Design review of a minibinder against UPF0102 protein GX287_03230

The target is the bacterial UPF0102 protein GX287_03230, with this sequence: MNNVEKGKVGEEKAVELLINKGCKIVTKNYYCVYGEIDIIVEKDNWIFFVEVKYRKNKEYGYAINSISKKKQRSIYKTALHYITSKNLDCNYRFDVIAIDSDNIEWIENAFWGDEIGF

The starting binder has 91 residues: MLTPEEADKVHRELILARLELDFAIDNYDGSEESKKKIKALAEKLLKFLKMMSAYIEANPERKGKYEKGFPGGLDKWTERTRKIIRKYLSQ

Co-folded model of the target and the binder:
Amino acid sequence: MNNVEKGKVGEEKAVELLINKGCKIVTKNYYCVYGEIDIIVEKDNWIFFVEVKYRKNKEYGYAINSISKKKQRSIYKTALHYITSKNLDCNYRFDVIAIDSDNIEWIENAFWGDEIGF
Amino acid sequence: MLTPEEADKVHRELILARLELDFAIDNYDGSEESKKKIKALAEKLLKFLKMMSAYIEANPERKGKYEKGFPGGLDKWTERTRKIIRKYLSQ
């Protein structure tokens, strides 16, 4: 399975997990000048900005620090753009769904905005 | 002074100004054009920070709403923005 096909399968599995946990899918592959977000979901009065990540080695439970600071900044800025463009007054957080051949793990509150930006 | 609708607009402008400044700093290339851009954006951000801070002082029950997008609060971001202005203006 090539990287494009693996990414599509992983995204579909992540979507299924999120729906099964009671989330409503708002959009997928949200893009703006600051970057992109794989999945945006809502649950109650929360918005979850979700990044889907493949683990390179299934013997390791990958820590969230495997997402570079540059990527975290891009995701954070894209999320702020989304919130502002929709004039949302909501709670939000940044999650990661980590996928390997045998497992899917939802890592809540994977990073914070206060460590991102100037 | 500001209506709630005007405060919402100032808050959106504040977030956009922060995003523009972040983007300009990330793409800083050492040129005078890049420095001038950062300077202008930092001054714009500082103006909106001051407007929003004044509004919150008059409407403290709304602080949580209008500090969204500014972890640590508007005072912290005001101090950071002033440091950016000094860094890029005193070259």

The site includes a helical face of the target bearing Y76, K77, L80 and T84, along with loop residues such as Y34, D89 and F118. The binder initially lays helix 1 along that face and adds contacts from a loop and from helices 2 and 4. All structures and outcomes here are predictions, untested by experiment. Each step makes replacements in the current lead, the best binder so far.

The first step, F to L at position 23 in helix 1, leaves the predicted stability of the complex about unchanged. Both side chains rest against target Y34, so this contact does not seem to require a ring. F23 stays.

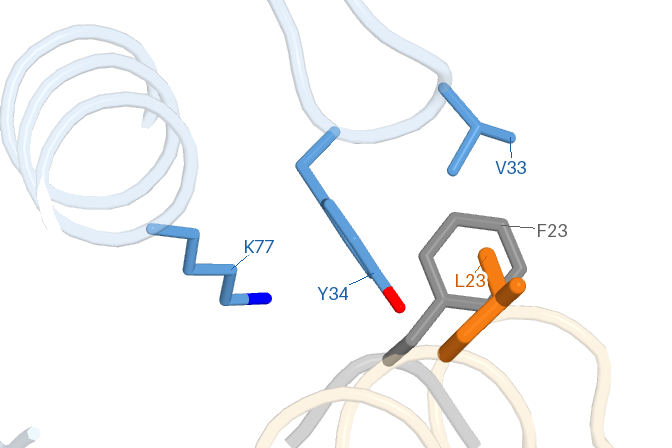
F to L at position 23 near target V33, Y34 and K77, with the old side chain gray, the new one orange and target residues blue. In every panel, a dashed line is a polar contact in that particular model; the text counts only contacts that most of the models share.

Next come K to R at position 68, W to R at position 77 and I to M at position 84. My read is probably no real difference in predicted affinity. In the binder's loop, R68 only grazes target N91, whereas K68 forms a salt bridge with target D89 and a hydrogen bond to the C90 backbone. In helix 4, both replacements give up packing on target F118, though R77 bonds to its backbone. The changes may offset one another, and none is kept.

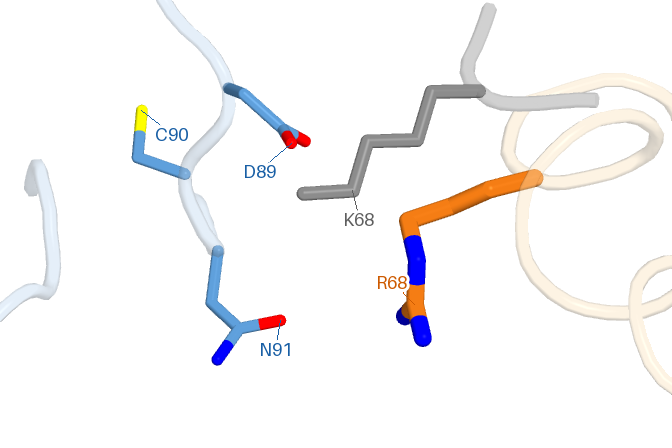
K to R at position 68, with target D89, C90 and N91.

L to Q at position 19 is predicted to fall below the current lead. This helix 1 leucine nestles among target Y34, K77, L80 and H81. The variant cannot be placed reliably, but a polar amide plausibly suits that largely nonpolar patch poorly.

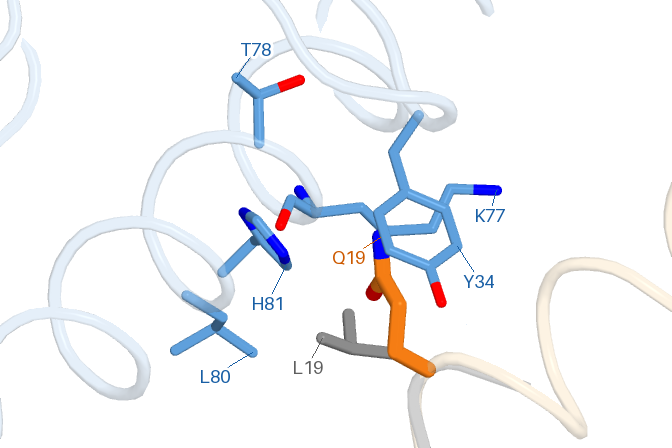
L to Q at position 19, overlaid on the earlier pose beside target Y34, K77, L80 and H81.

Together, F to H at position 23 and D to G at position 75 stabilize the modelled complex. H23 leans on target Y34 as phenylalanine does, and position 75, in helix 4, has no lasting contact either way. The contacts do not explain the gain or say which replacement supplies it. Both are carried forward.

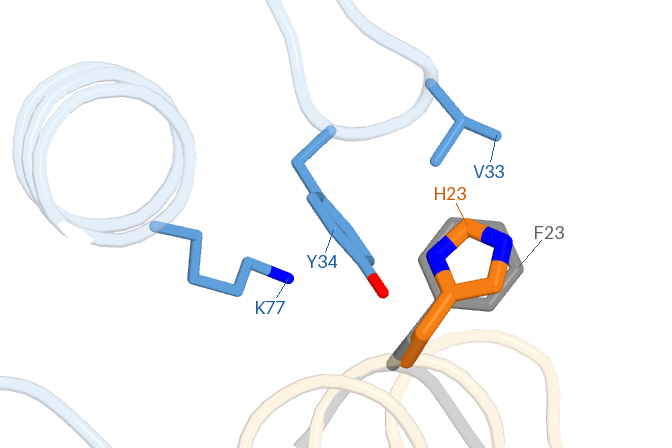
F to H at position 23, with target V33, Y34 and K77.

For R to L at position 12 with E to L at position 20, my read is probably a large loss in predicted affinity. In helix 1, R12 touches target T84 and hydrogen bonds to N87, while E20 only brushes target Y34. No dependable pose emerges. Leucine cannot supply arginine's hydrogen bond, though either replacement could be responsible.

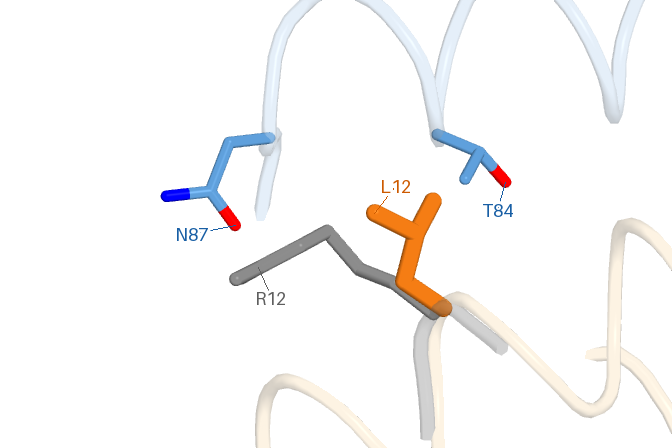
R to L at position 12, overlaid on the earlier pose beside target T84 and N87.

K to E at position 9, G to P at position 69 and P to I at position 71 come out about level with the current lead in the prediction. Position 9 stays off the interface. In the loop, P69 gains packing on target L80 and I71 retains contact with target D114, but binder R12 and R18 each lose a hydrogen bond. The set is not adopted.

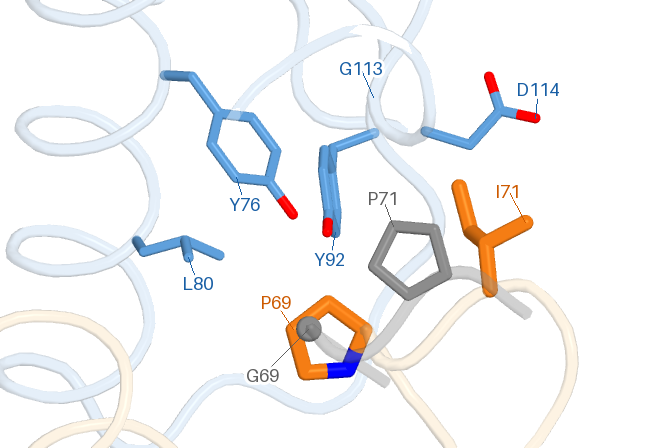
P to I at position 71 and G to P at position 69, with target Y76, L80, Y92, G113 and D114.

L to V at position 19 with D to S at position 26 greatly destabilizes the predicted complex, leaving its pose uncertain. Valine has less reach than leucine, and serine lacks the charge that pairs D26, also in helix 1, with target R73 and K77. Both losses may contribute.

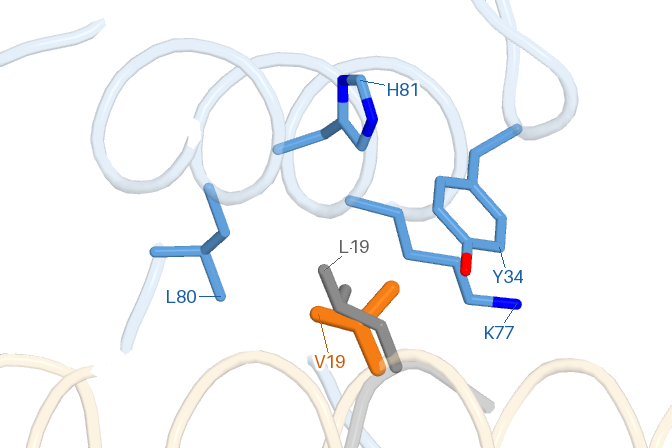
L to V at position 19, with target Y34, K77, L80 and H81.

Another step combines L to V at position 19, L to E at position 45 and P to M at position 71. I read it as a probable loss in computed affinity. V19 stays on its patch but no longer reaches target H81. E45, in helix 2, loses leucine's contact with target F118, and M71 meets target W112 instead of G113 and D114. A pose survives with valine here, which hints that losing D26 matters in the preceding step.

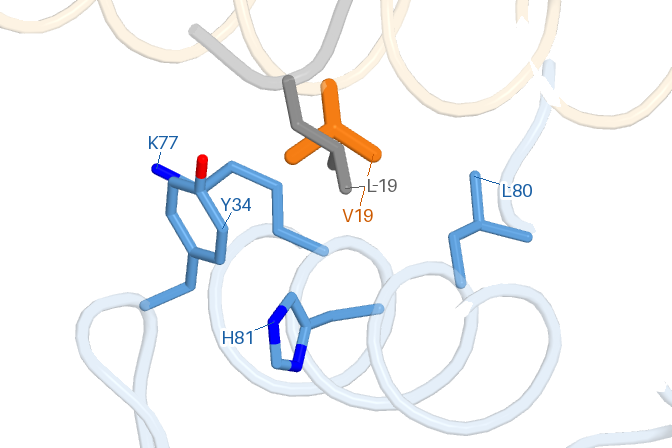
L to V at position 19, among target Y34, K77, L80 and H81.

G to P at position 69, P to I at position 71 and G to N at position 73 are predicted to rank far above the current lead. P69 now skims target W112 and D114, and I71 makes a backbone hydrogen bond to target Y76. N73 has no stable contact. In helix 1, I15 gains packing on target T84 and D22 a salt bridge with target R73. Replacing flexible glycines may favor a different loop shape. The earlier step with P69 and I71 points toward a role for N73, but it also changes position 9, so the comparison is imperfect. All three replacements are kept.

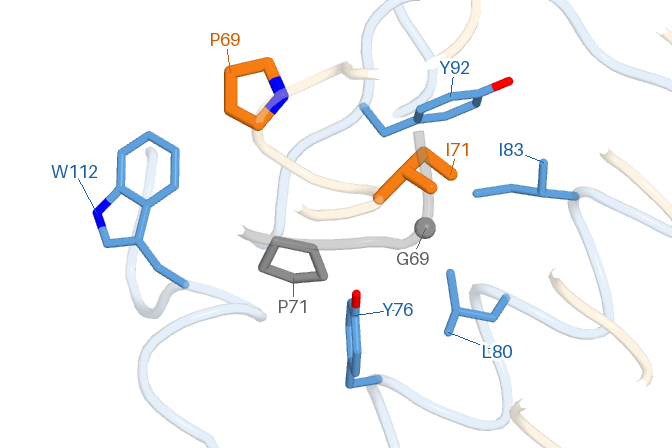
P to I at position 71 and G to P at position 69, with the old binder overlaid on the new pose near target Y76, L80, I83, Y92 and W112.

D to E at position 26 with P to V at position 69 strongly destabilizes the modelled complex. E26 preserves the salt bridges to target R73 and K77, and V69 is as peripheral as proline. However, binder K65, K68 and F70 lose packing on target D89, C90 and F49, respectively. A disturbed loop is a plausible cause, though the longer acid cannot be excluded.

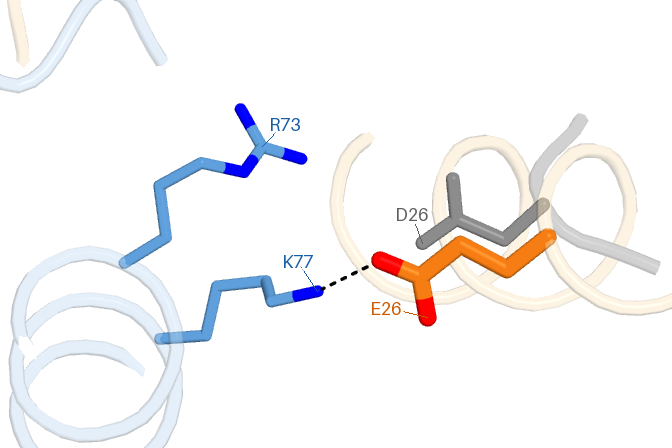
D to E at position 26, with target R73 and K77.

My read on L to W at position 19 with K to N at position 65 is probably a large drop in predicted affinity. The variant has no trustworthy pose. Tryptophan may be too bulky for leucine's place, and asparagine cannot reproduce the salt bridge from K65, in helix 3, to target D89.

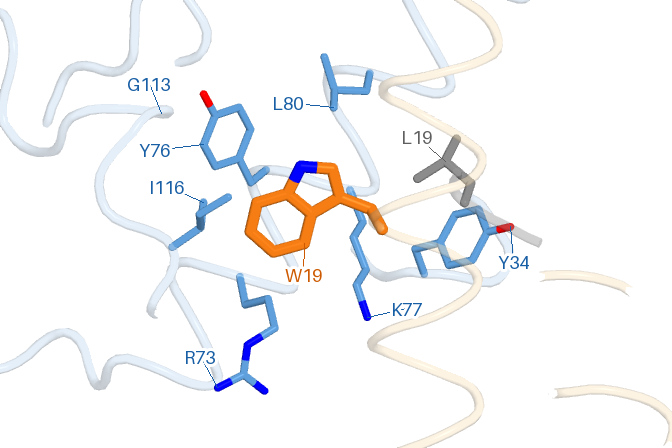
L to W at position 19, with target residues including Y34, Y76, K77 and L80.

For P to L at position 69 with K to P at position 76, the prediction falls below the current lead. L69 gains packing on target L80, I83 and Y92, but binder I15 loses target L80 and binder K68 loses its bond to target C90. P76 drops a faint contact with target D114 and may strain helix 4. New local packing does not guarantee a better interface overall.

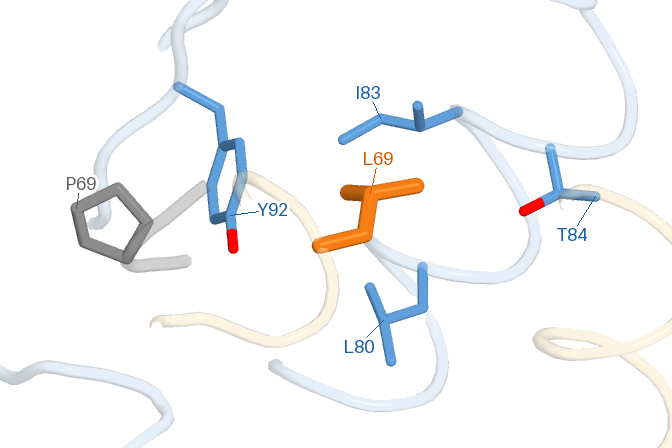
P to L at position 69, with the old binder overlaid on the new pose near target L80, I83, T84 and Y92.

L to G at position 45 leaves the modelled complex about as stable as before. In the current lead this helix 2 leucine no longer holds a target contact, and glycine makes none, which may explain the tolerance. L45 stays.

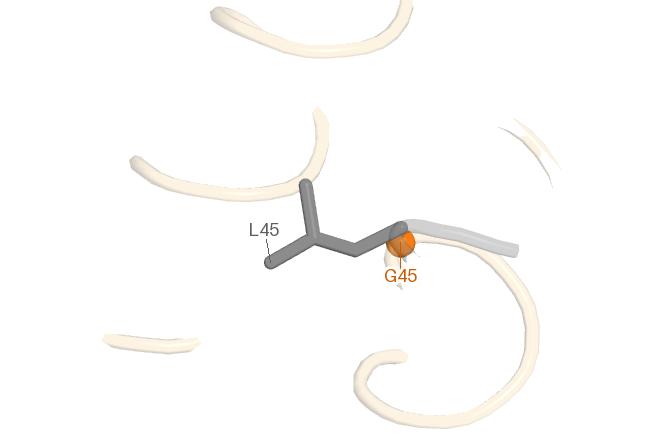
L to G at position 45, with no target residue near enough to draw.

I read L to I at position 16 as probably making no real difference to predicted affinity. The two similarly sized hydrophobic side chains both meet target T84 from helix 1. L16 stays.

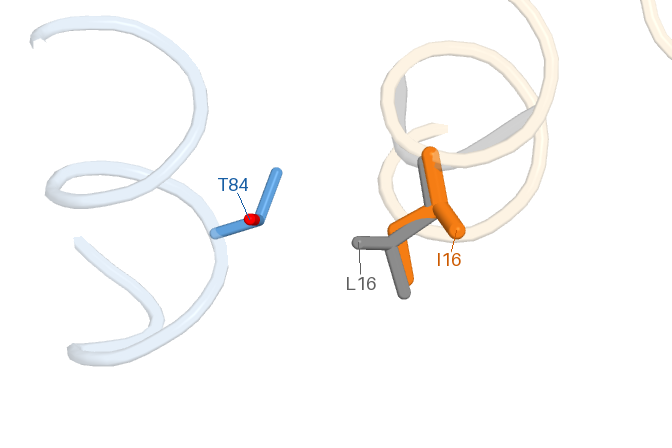
L to I at position 16, with target T84.

F to Y at position 70 is predicted to rank below the current lead. From the loop, F70 sits in a pocket lined by target F49, Y76, A79, I83, Y92, R93 and F94. Tyrosine keeps only Y92 and R93 of these and shifts toward target W46, N109 and W112. The mostly nonpolar pocket probably accommodates the added hydroxyl poorly.

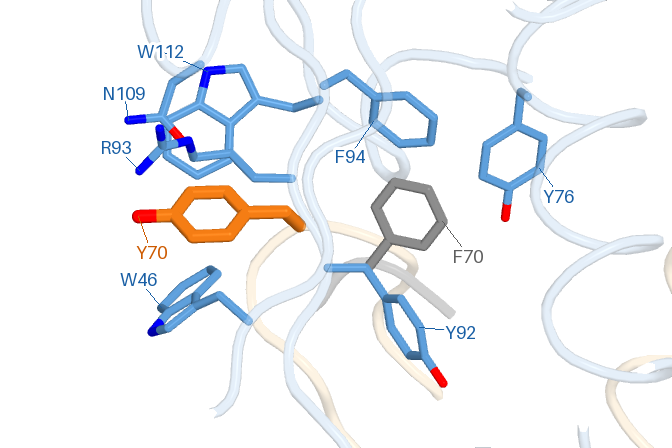
F to Y at position 70, with target W46, Y76, Y92, R93, F94, N109 and W112.

H to F at position 11 stabilizes the predicted complex and is kept. Histidine has no persistent contact at this helix 1 position, whereas phenylalanine lies against target L88. Binder D8 and R12 also reach that leucine, and R12 trades its hydrogen bond to target N87 for one to the T84 backbone. Covering more hydrophobic surface seems to outweigh the lost salt bridge between binder D22 and target K77.

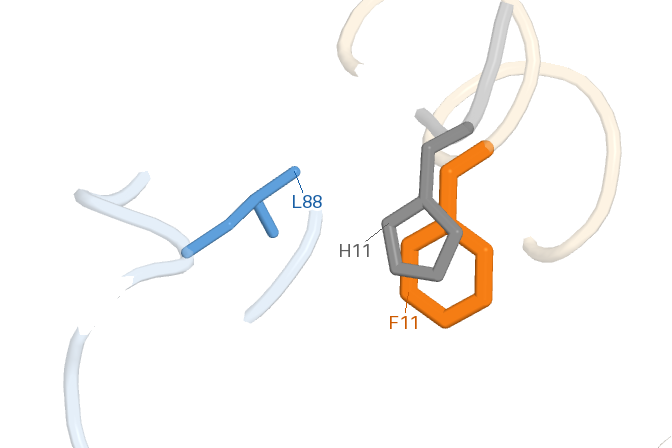
H to F at position 11, with target L88.

For I to F at position 15 with P to R at position 69, my read is probably a steep loss in computed affinity. I15, in helix 1, fits against target L80 and T84, and P69 now rests on target W112. A larger ring could crowd the helix contact and arginine could loosen the loop, but without a reliable pose both ideas are conjecture.

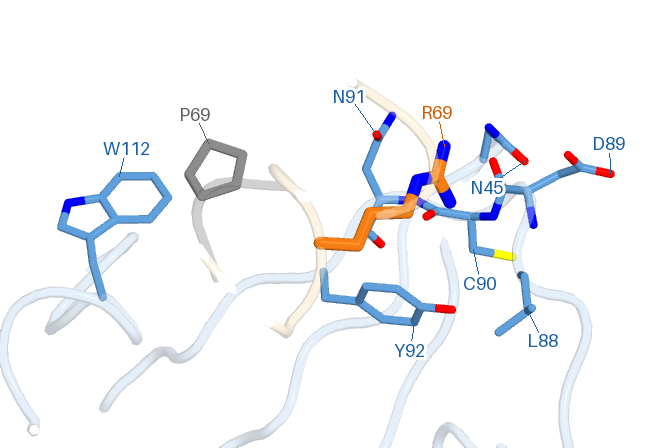
P to R at position 69, overlaid on the earlier pose near target residues including L88, D89, Y92 and W112.

E to F at position 20, D to M at position 26 and L to A at position 45 are predicted to land far below the current lead, with no settled pose. E20 and L45 only graze target Y34 and F118, respectively, while D26 pairs with target R73 and K77. Losing that charge is the likeliest explanation, although this step does not isolate it.

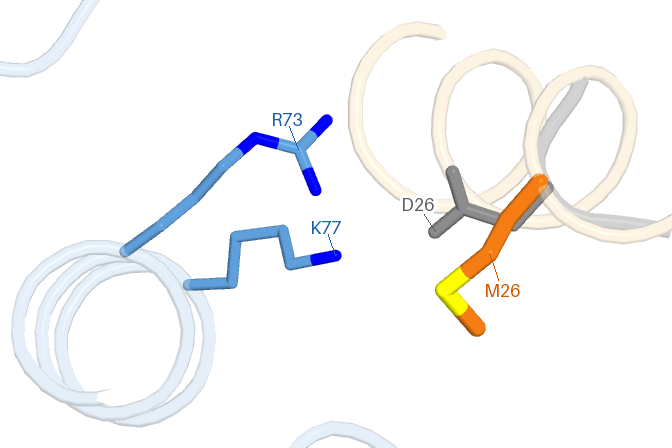
D to M at position 26, overlaid on the earlier pose beside target R73 and K77.

The best design overall is the one reached with H to F at position 11, which also carries H23, P69, I71, N73 and G75. It is predicted to be far better than the start, and its interface is modelled with confidence. Its sequence is: MLTPEEADKVFRELILARLELDHAIDNYDGSEESKKKIKALAEKLLKFLKMMSAYIEANPERKGKYEKPFIGNLGKWTERTRKIIRKYLSQ

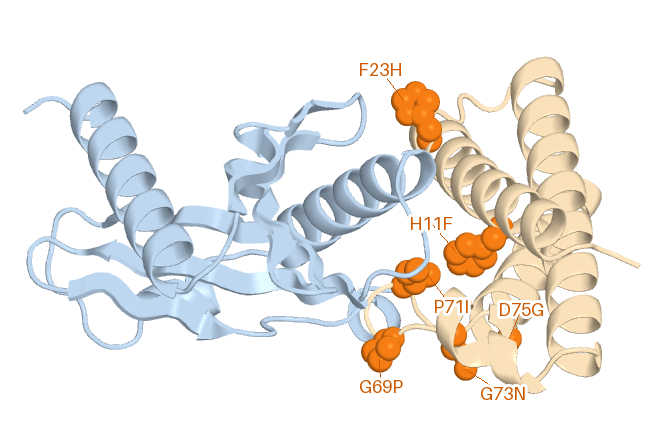
The final complex, with the target pale blue, the binder pale orange and side chains that differ from the start as orange spheres.

Against this target, the predictions favor a binder helix with a hydrophobic stripe: phenylalanine at 11 for target L88, aliphatic residues at 15 and 16 around target T84, and leucine at 19 among target Y34, K77, L80 and H81. Histidine at 23 covers target Y34, a contact that leucine and phenylalanine also make. Charged residues flank the stripe, with arginine at 12 bonding to the target backbone and aspartates at 22 and 26 facing target R73 and K77. Binder R18, D22 and R80 gather around target F118.

The predictions also favor a loop that seats F70 in the pocket by target F49 and F94, accompanied by P69, I71 and N73, with binder K65 nearby to pair with target D89. They argue against glutamine at 19 and tyrosine at 70. Less directly, because those replacements come in combinations, they discourage resizing L19, enlarging I15, removing the charge of R12 or D26, and replacing P69 once the loop has this arrangement.